Substitutions in a minibinder against a secretion system sorting domain protein

The target is a secretion system C-terminal sorting domain-containing protein from the Bacteroidota/Chlorobiota group.

Target sequence: MKSNINGVLTEYKLGQNYPNPFNPSTKINFSLPERLFISLKIFNSLGEEIETLLNEEFEKGSYEYEWNAANLPSGIYFYKLQTDSFTETKKMILLK

Starting binder sequence: SNYEEYEIRIPGHLVIVRFDLDEPPATVWIYRLKRKGGRPELTRLRATMSHEDIERVRRRYERLKREAERRQ

Predicted structure:
């Protein structure tokens, strides 16, 4: 018998941002199966790192980060969640 | 409603943490405002975690709040 009584995911996950395309705010969801040091970074279409959103230790849980890109031009951007043992990158489209 | 809120004032930072305990799973709203080159930067984070894990987070913020108050 196994249940997720509290509805909390217990696995690594990096979700697709929503809305996408977005203007100028979007939400990035991720989940962590244990207490970990994580980074969440933004890259432009040339692969250049333009912003670090998170760079700290997080408890196990499901997270939703609201990101505002009002100061950036329309275009394709990437967000990357990285830990010691998990790395995922997804694409998002800013359309002003 | 069943919630707790902490306001932690640290030089260059303001952190507001709100725990919403009415619904399983428990929800934490974290708002961080800090200065970066004189410009305020607001971070909004919502977290959902088990009650056991949220208790660890709550105790951490309680400790930070007490420490910040002691230095002021």
């Amino acid at each position: 018998m196994k249940s997720n009584i509290n509805g909390v995911l217990t696995e690594y996950k990096l979700g697709q941002n929503y809305p996408n395309p977005f203007n100028p705010s979007t939400k990035i969801n991720f989940s962590l199966p244990e207490r970990l040091f994580i980074s969440l970074k933004i890259f432009n279409s040339l692969g250049e790192e333009i912003e670090t959103l998170l760079n700290e230790e997080f408890e196990k849980g499901s997270y939703e980060y609201e990101w505002n890109a009002a100061n950036l031009p329309s275009g394709i951007y990437f967000y990357k969640l990285q830990t010691d043992s998990f790395t995922e990158t997804k694409k998002m489209i800013l359309l002003k | 409603s069943n919630y707790e809120e902490y306001e932690i004032r640290i030089p260059g930072h303001l952190v507001i943490v709100r725990f919403d305990l009415d619904e399983p799973p428990a929800t934490v709203w974290i708002y961080r405002l800090k200065r970066k080159g004189g410009r305020p930067e607001l971070t909004r984070l919502r977290a959902t975690m088990s009650h056991e894990d949220i208790e660890r987070v709550r105790r951490r913020y309680e400790r930070l709040k007490r420490e910040a108050e002691r230095r002021q």

All the structures and binding effects that follow are predicted by computation, and none has been measured.

We begin with D53->A, in the binder's helix, which is predicted to boost binding. The aspartate packs against target K60 and forms a salt bridge with it, but it also lies close to the like charge of target E59. Alanine gives up K60 and rests against E59, so relief from repulsion may be worth more than the lost bridge. Elsewhere, binder K36 gains a salt bridge to target E51, and binder V57 loosens its contact with E59. We carry A53 forward in the running best.

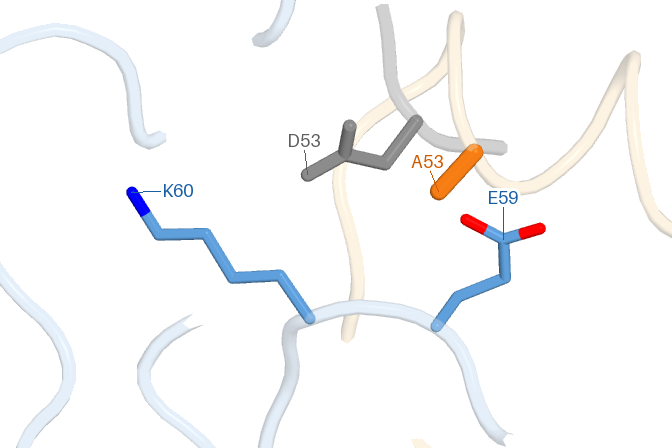
D53->A near target E59 and K60, with the old side chain in gray, the new one in orange and target residues in blue. Here and below, any dashes link polar atoms that lie close in one sampled model; only those that persist from model to model count as bonds in the text.

Next comes M49->K, on the binder's fourth strand. It is expected to hurt badly, and no reliable complex is predicted. Methionine lies against the ring of target Y63. Lysine has similar reach but ends in a charge, which is probably costly to hold against that surface. We keep the methionine.

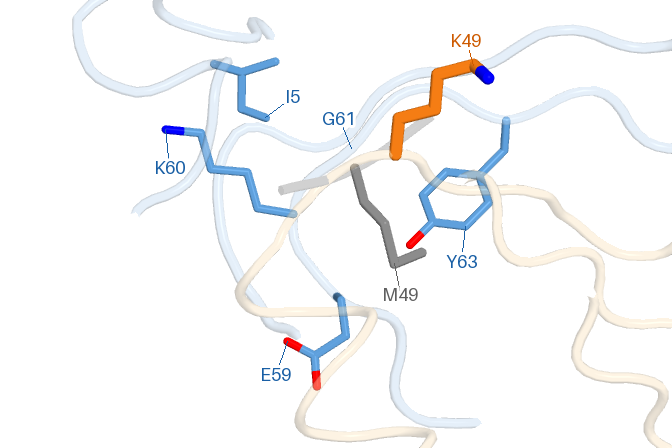
M49->K laid onto the earlier design's pose, with target I5, E59, K60, G61 and Y63.

With S50->D, in the loop after that strand, predicted binding is essentially unchanged. Serine only grazes target I5, and aspartate only grazes target N6, as suits a position at the fringe of the interface. A new hydrogen bond from binder R60 to the backbone of target E57 brings no evident gain, and S50 stays.

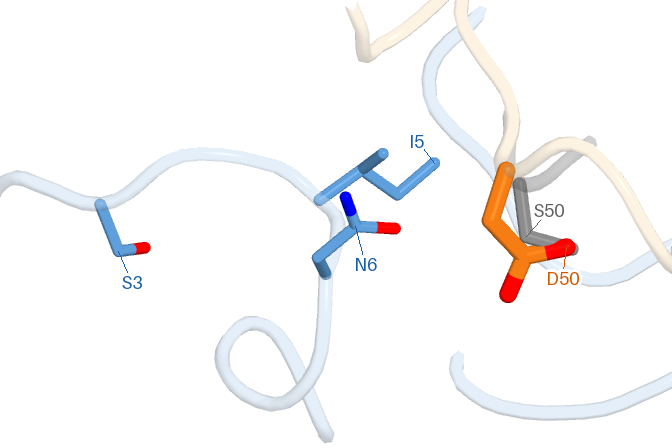
S50->D beside target S3, I5 and N6.

The next design combines P24->L, P25->Q and E41->N, and is predicted to diminish binding sharply. In the running best, loop residue P24 has no lasting contact, P25 on the third strand brushes target I5, and E41 on the fourth sits near the like charge of target E51. The variant has no dependable pose. Removing neighboring prolines could loosen the binder's backbone, but we cannot single out a cause, and we keep none of these substitutions.

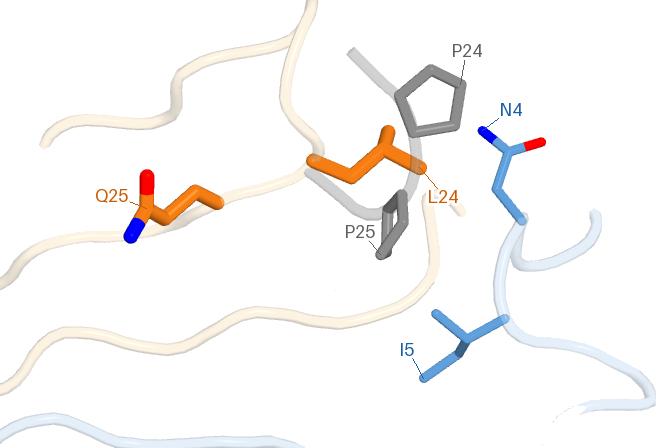
P25->Q and P24->L laid onto the earlier design's pose, near target N4 and I5.

Now take R46->L, M49->S and E52->V together. They are expected to hurt severely, leaving the binder's placement uncertain. Binder R46 pairs with target E64 through both a backbone hydrogen bond and a salt bridge, and leucine cannot supply the bridge. Serine is a small, polar replacement for the methionine on target Y63, while E52, in the binder's helix, has no regular partner. Either strand substitution could be responsible, and the set is dropped.

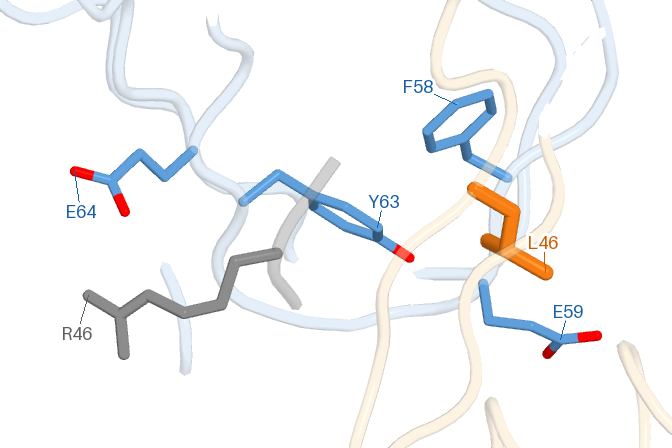
R46->L laid onto the earlier design's pose, with target F58, E59, Y63 and E64.

For M49->E, the prediction is greatly diminished binding, with no trustworthy pose. Both a positive and a negative side chain have now fared poorly in place of the methionine against target Y63. That suggests the position needs nonpolar character, and the running best retains it.

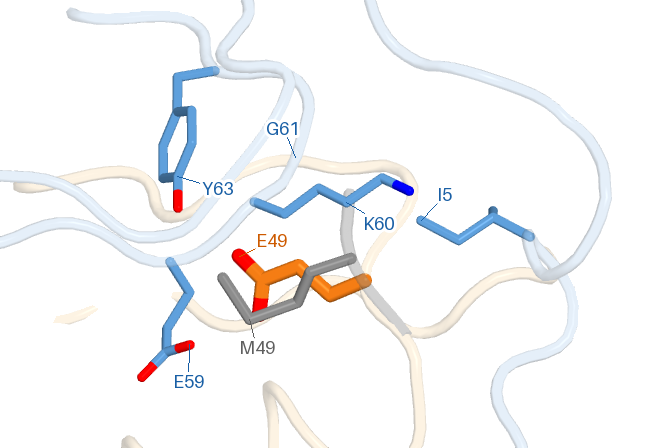
M49->E laid onto the earlier design's pose, among target I5, E59, K60, G61 and Y63.

Moving to the binder's helix, V57->S is expected to hurt. Valine and serine both make only glancing contact with target E59, so the contacts do not account for the difference. Perhaps the nonpolar valine helps settle the helix against the rest of the binder. It stays in place.

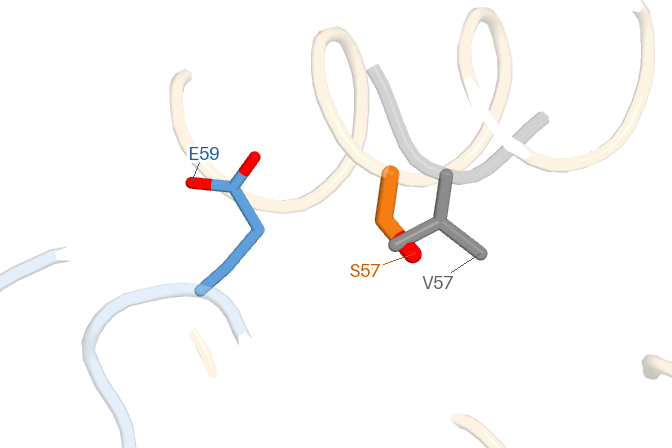
V57->S next to target E59.

At the same position, V57->N is predicted to diminish binding far more, to the point that no convincing complex emerges. Valine's light touch on target E59 seems too little to explain this. Serine and asparagine are both polar and neither is especially suited to a helix, so a structural role for V57 fits both results. We keep it again.

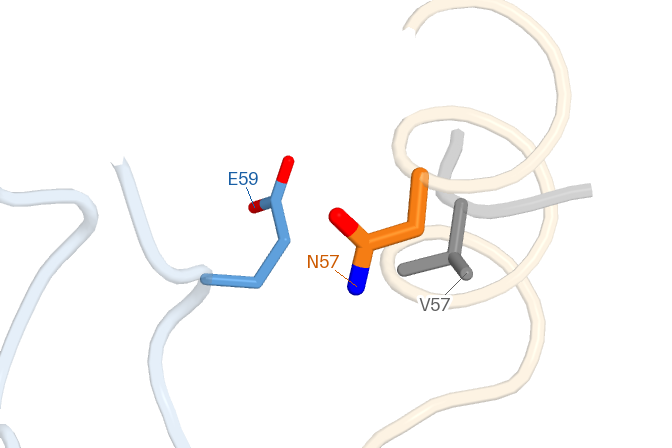
V57->N next to target E59.

Back in the loop before the third strand, P24->I is expected neither to help nor to hurt. Proline has no persistent contact with the target, whereas isoleucine reaches target N6 and packs against it. An added contact, then, need not make a better design. The running best is unchanged.

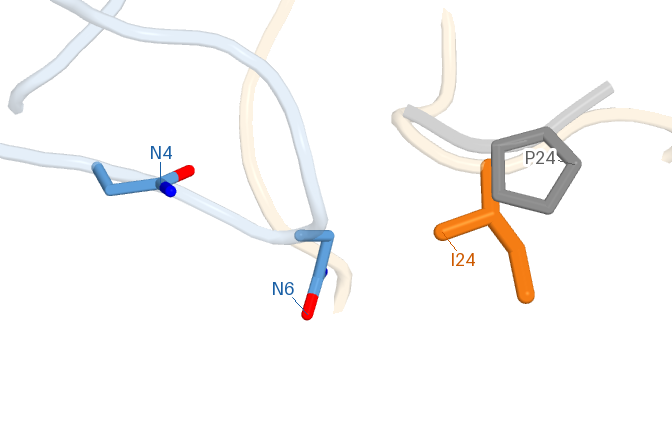
P24->I near target N4 and N6.

A steep fall in binding is predicted for the combination of P25->N, R46->E and A53->V, which yields no reliable pose. It alters the binder's faint contact with target I5, its salt bridge to target E64 and its packing on target E59, respectively. Glutamate at binder position 46 would face the like charge of E64, making it a natural suspect, although this design does not isolate it. Nothing is carried forward.

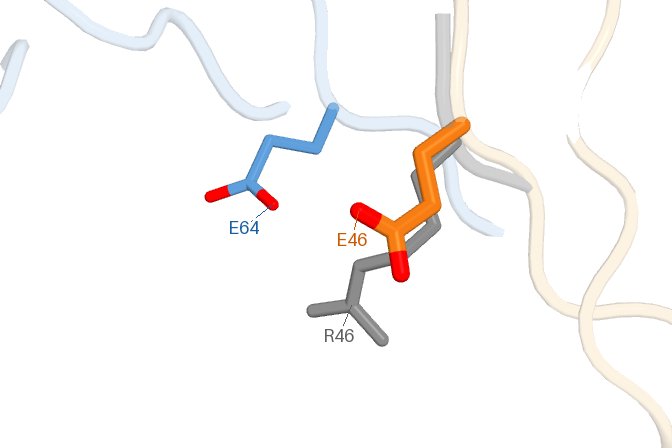
R46->E opposite target E64.

What about L45->Y, in the binder's fourth strand? It is expected to hurt. Leucine nestles against an aromatic patch formed by target F58, Y63 and Y65, and tyrosine touches the same residues. With the partners unchanged, we can only infer that the larger, stiffer ring or its hydroxyl fits less comfortably. L45 remains.

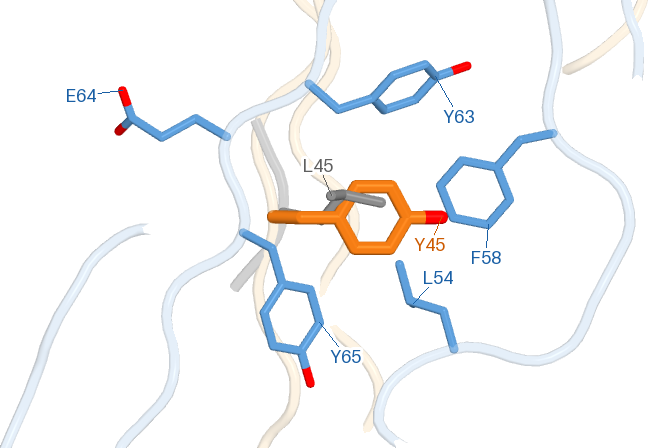
L45->Y among target L54, F58, Y63, E64 and Y65.

Our next design carries R46->K, T48->N and H51->R, and is predicted to diminish binding. The strands still pair, with binder K46 and N48 keeping the backbone hydrogen bonds to target E64 and S62. However, lysine does not reproduce arginine's salt bridge to E64, despite having the same charge. Position 51, in the helix, has no stable contact before or after. The missing bridge is a plausible cause, though asparagine also suits a strand less well than threonine. We set this design aside.

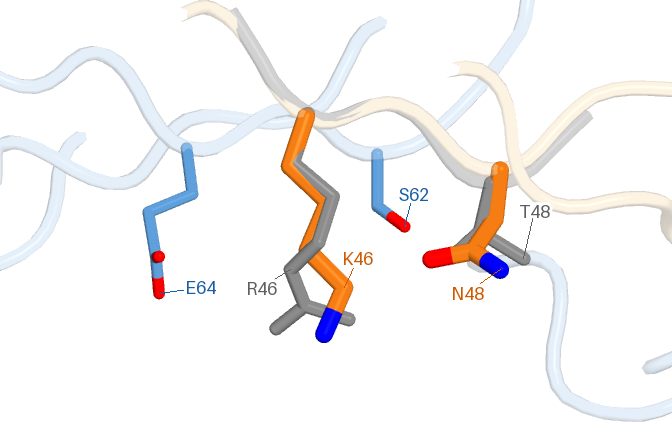
R46->K and T48->N alongside target S62 and E64.

On its own, H51->R leaves predicted binding about where it was. Histidine has no consistent partner, and arginine merely skims target N6. This points toward the substitutions at 46 and 48 as the source of the previous loss, without separating them. The running best keeps H51.

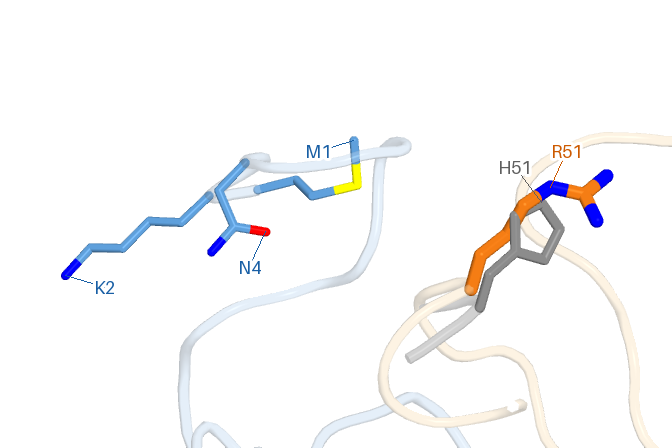
H51->R near target M1, K2 and N4.

Then we have P24->D, which is expected to help. Neither proline nor aspartate makes sustained contact with the target, so the interface offers no direct explanation. Aspartate often suits turns and may favor a useful shape of this binder loop, but that is conjecture. D24 joins A53 in the running best.

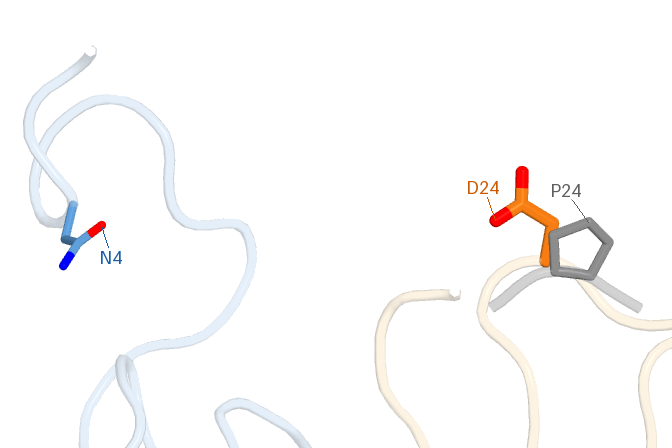
P24->D near target N4.

The substitution L45->A is predicted to diminish binding drastically, and the binder no longer finds a well-defined position. A methyl group probably cannot cover target F58, Y63 and Y65 as leucine does. Taken with the tyrosine result, this suggests a site that is particular about size and shape, with leucine the best fit of those tried. We retain it.

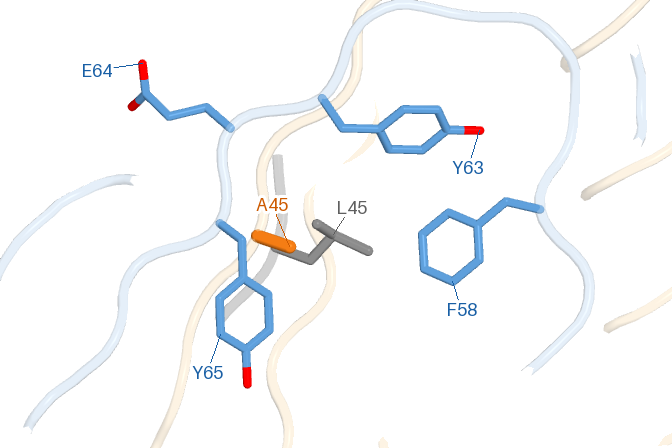
L45->A laid against target F58, Y63, E64 and Y65.

Turning to M49->Q, we find it is expected to hurt a great deal, again without a credible pose. In the current running best, methionine packs against target E59 as well as Y63. Glutamine is close in size and uncharged, so charge alone cannot explain the earlier losses here. Polarity is what the replacements share, and M49 stays.

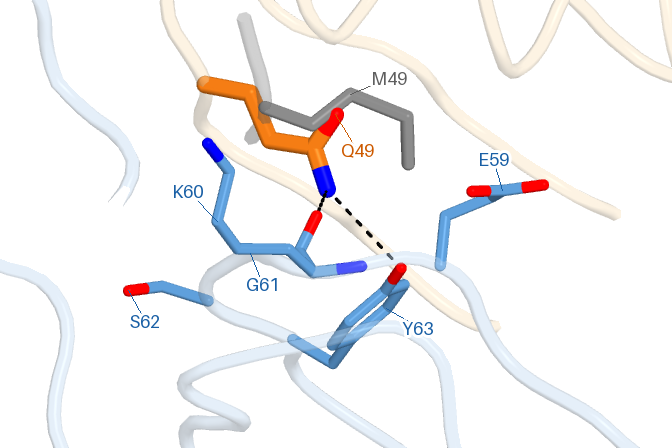
M49->Q laid onto the earlier design's pose, with target E59, K60, G61, S62 and Y63.

Together, I10->A, E23->R and P25->I are predicted to boost binding. Position 10, on the binder's first strand, and position 23, in a loop, stay clear of steady contact with the target. At 25, proline has no lasting partner in the running best, while isoleucine packs on target G7. Binder R60 also ceases to sit near the like charge of target R35. Either difference could contribute, and no single substitution can claim the gain. All three go into the running best.

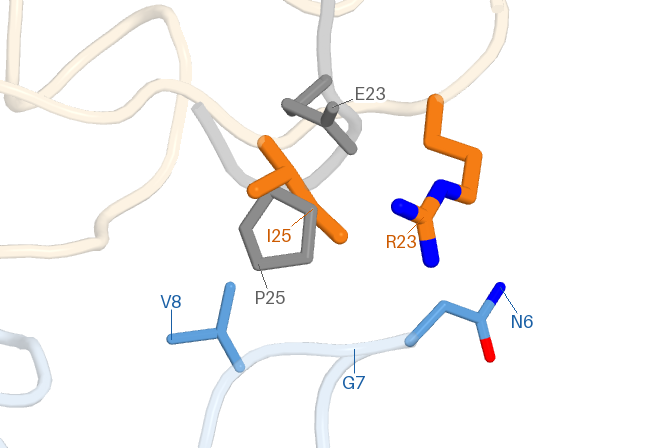
P25->I and E23->R near target N6, G7 and V8.

In the binder's helix, I54->A is expected to help. Neither side chain has a steady target contact, and the one change at the interface is that binder M49 stops packing on target E59 while staying on Y63. The contacts leave the gain unexplained. Alanine favors helices, and its smaller size may let this one settle differently. We keep A54.

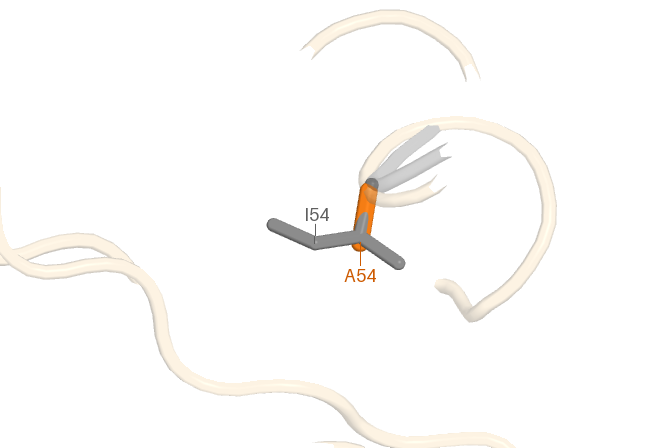
I54->A, with no target residue close enough to be drawn.

That brings us to the best design overall, which carries I10->A, E23->R, P24->D, P25->I, D53->A and I54->A. It is predicted to bind far better than the starting design, and its interface is modelled with confidence.

Final binder sequence: SNYEEYEIRAPGHLVIVRFDLDRDIATVWIYRLKRKGGRPELTRLRATMSHEAAERVRRRYERLKREAERRQ

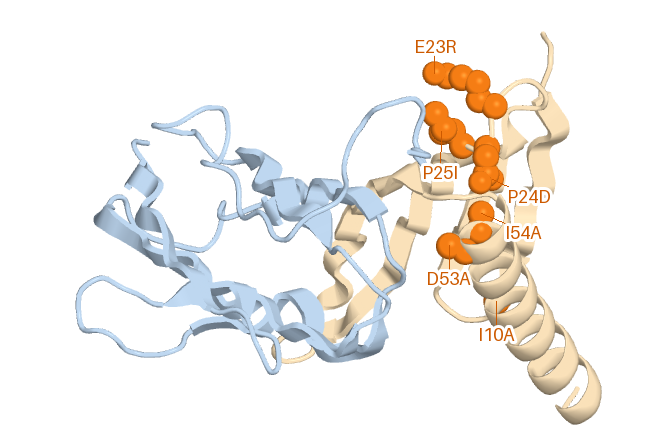
The whole final complex, with the target in pale blue, the binder in pale orange and side chains that differ from the start as orange spheres.

So what does this target want? The predictions favor a binder strand laid along the target's own, with backbone hydrogen bonds from binder R44, R46 and T48 to target E66, E64 and S62. Between those positions, they favor nonpolar side chains on the target's aromatic patch: L45 against F58, Y63 and Y65, with A47 and M49 against Y63. The evidence is clearest at 45, where both alanine and tyrosine fall short of leucine, and at 49, where charged or polar replacements are best avoided.

Around that core, the predictions favor positive side chains facing the target's glutamates. Binder R44 and R46 form salt bridges with target E66 and E64, while binder R32, K36 and R56 do so with target E56, E51 and E59, although R56 also lies near target R35. Every design that replaces R46 fares worse, but always alongside other substitutions, and the other bridging residues are never varied.

In the helix, the predictions favor alanine over aspartate at binder position 53, beside target E59, alanine over isoleucine at 54, and valine over serine or asparagine at 57. Positions 50 and 51 tolerate the substitutions tried, and the region from 23 to 25 offers gains, though I25 and its contact with target G7 are never tested alone and that contact is absent from the final model. The predictions thus favor preserving the pairing strand and its nonpolar contacts, keeping negative charge away from the target's glutamates, and making adjustments around the edges.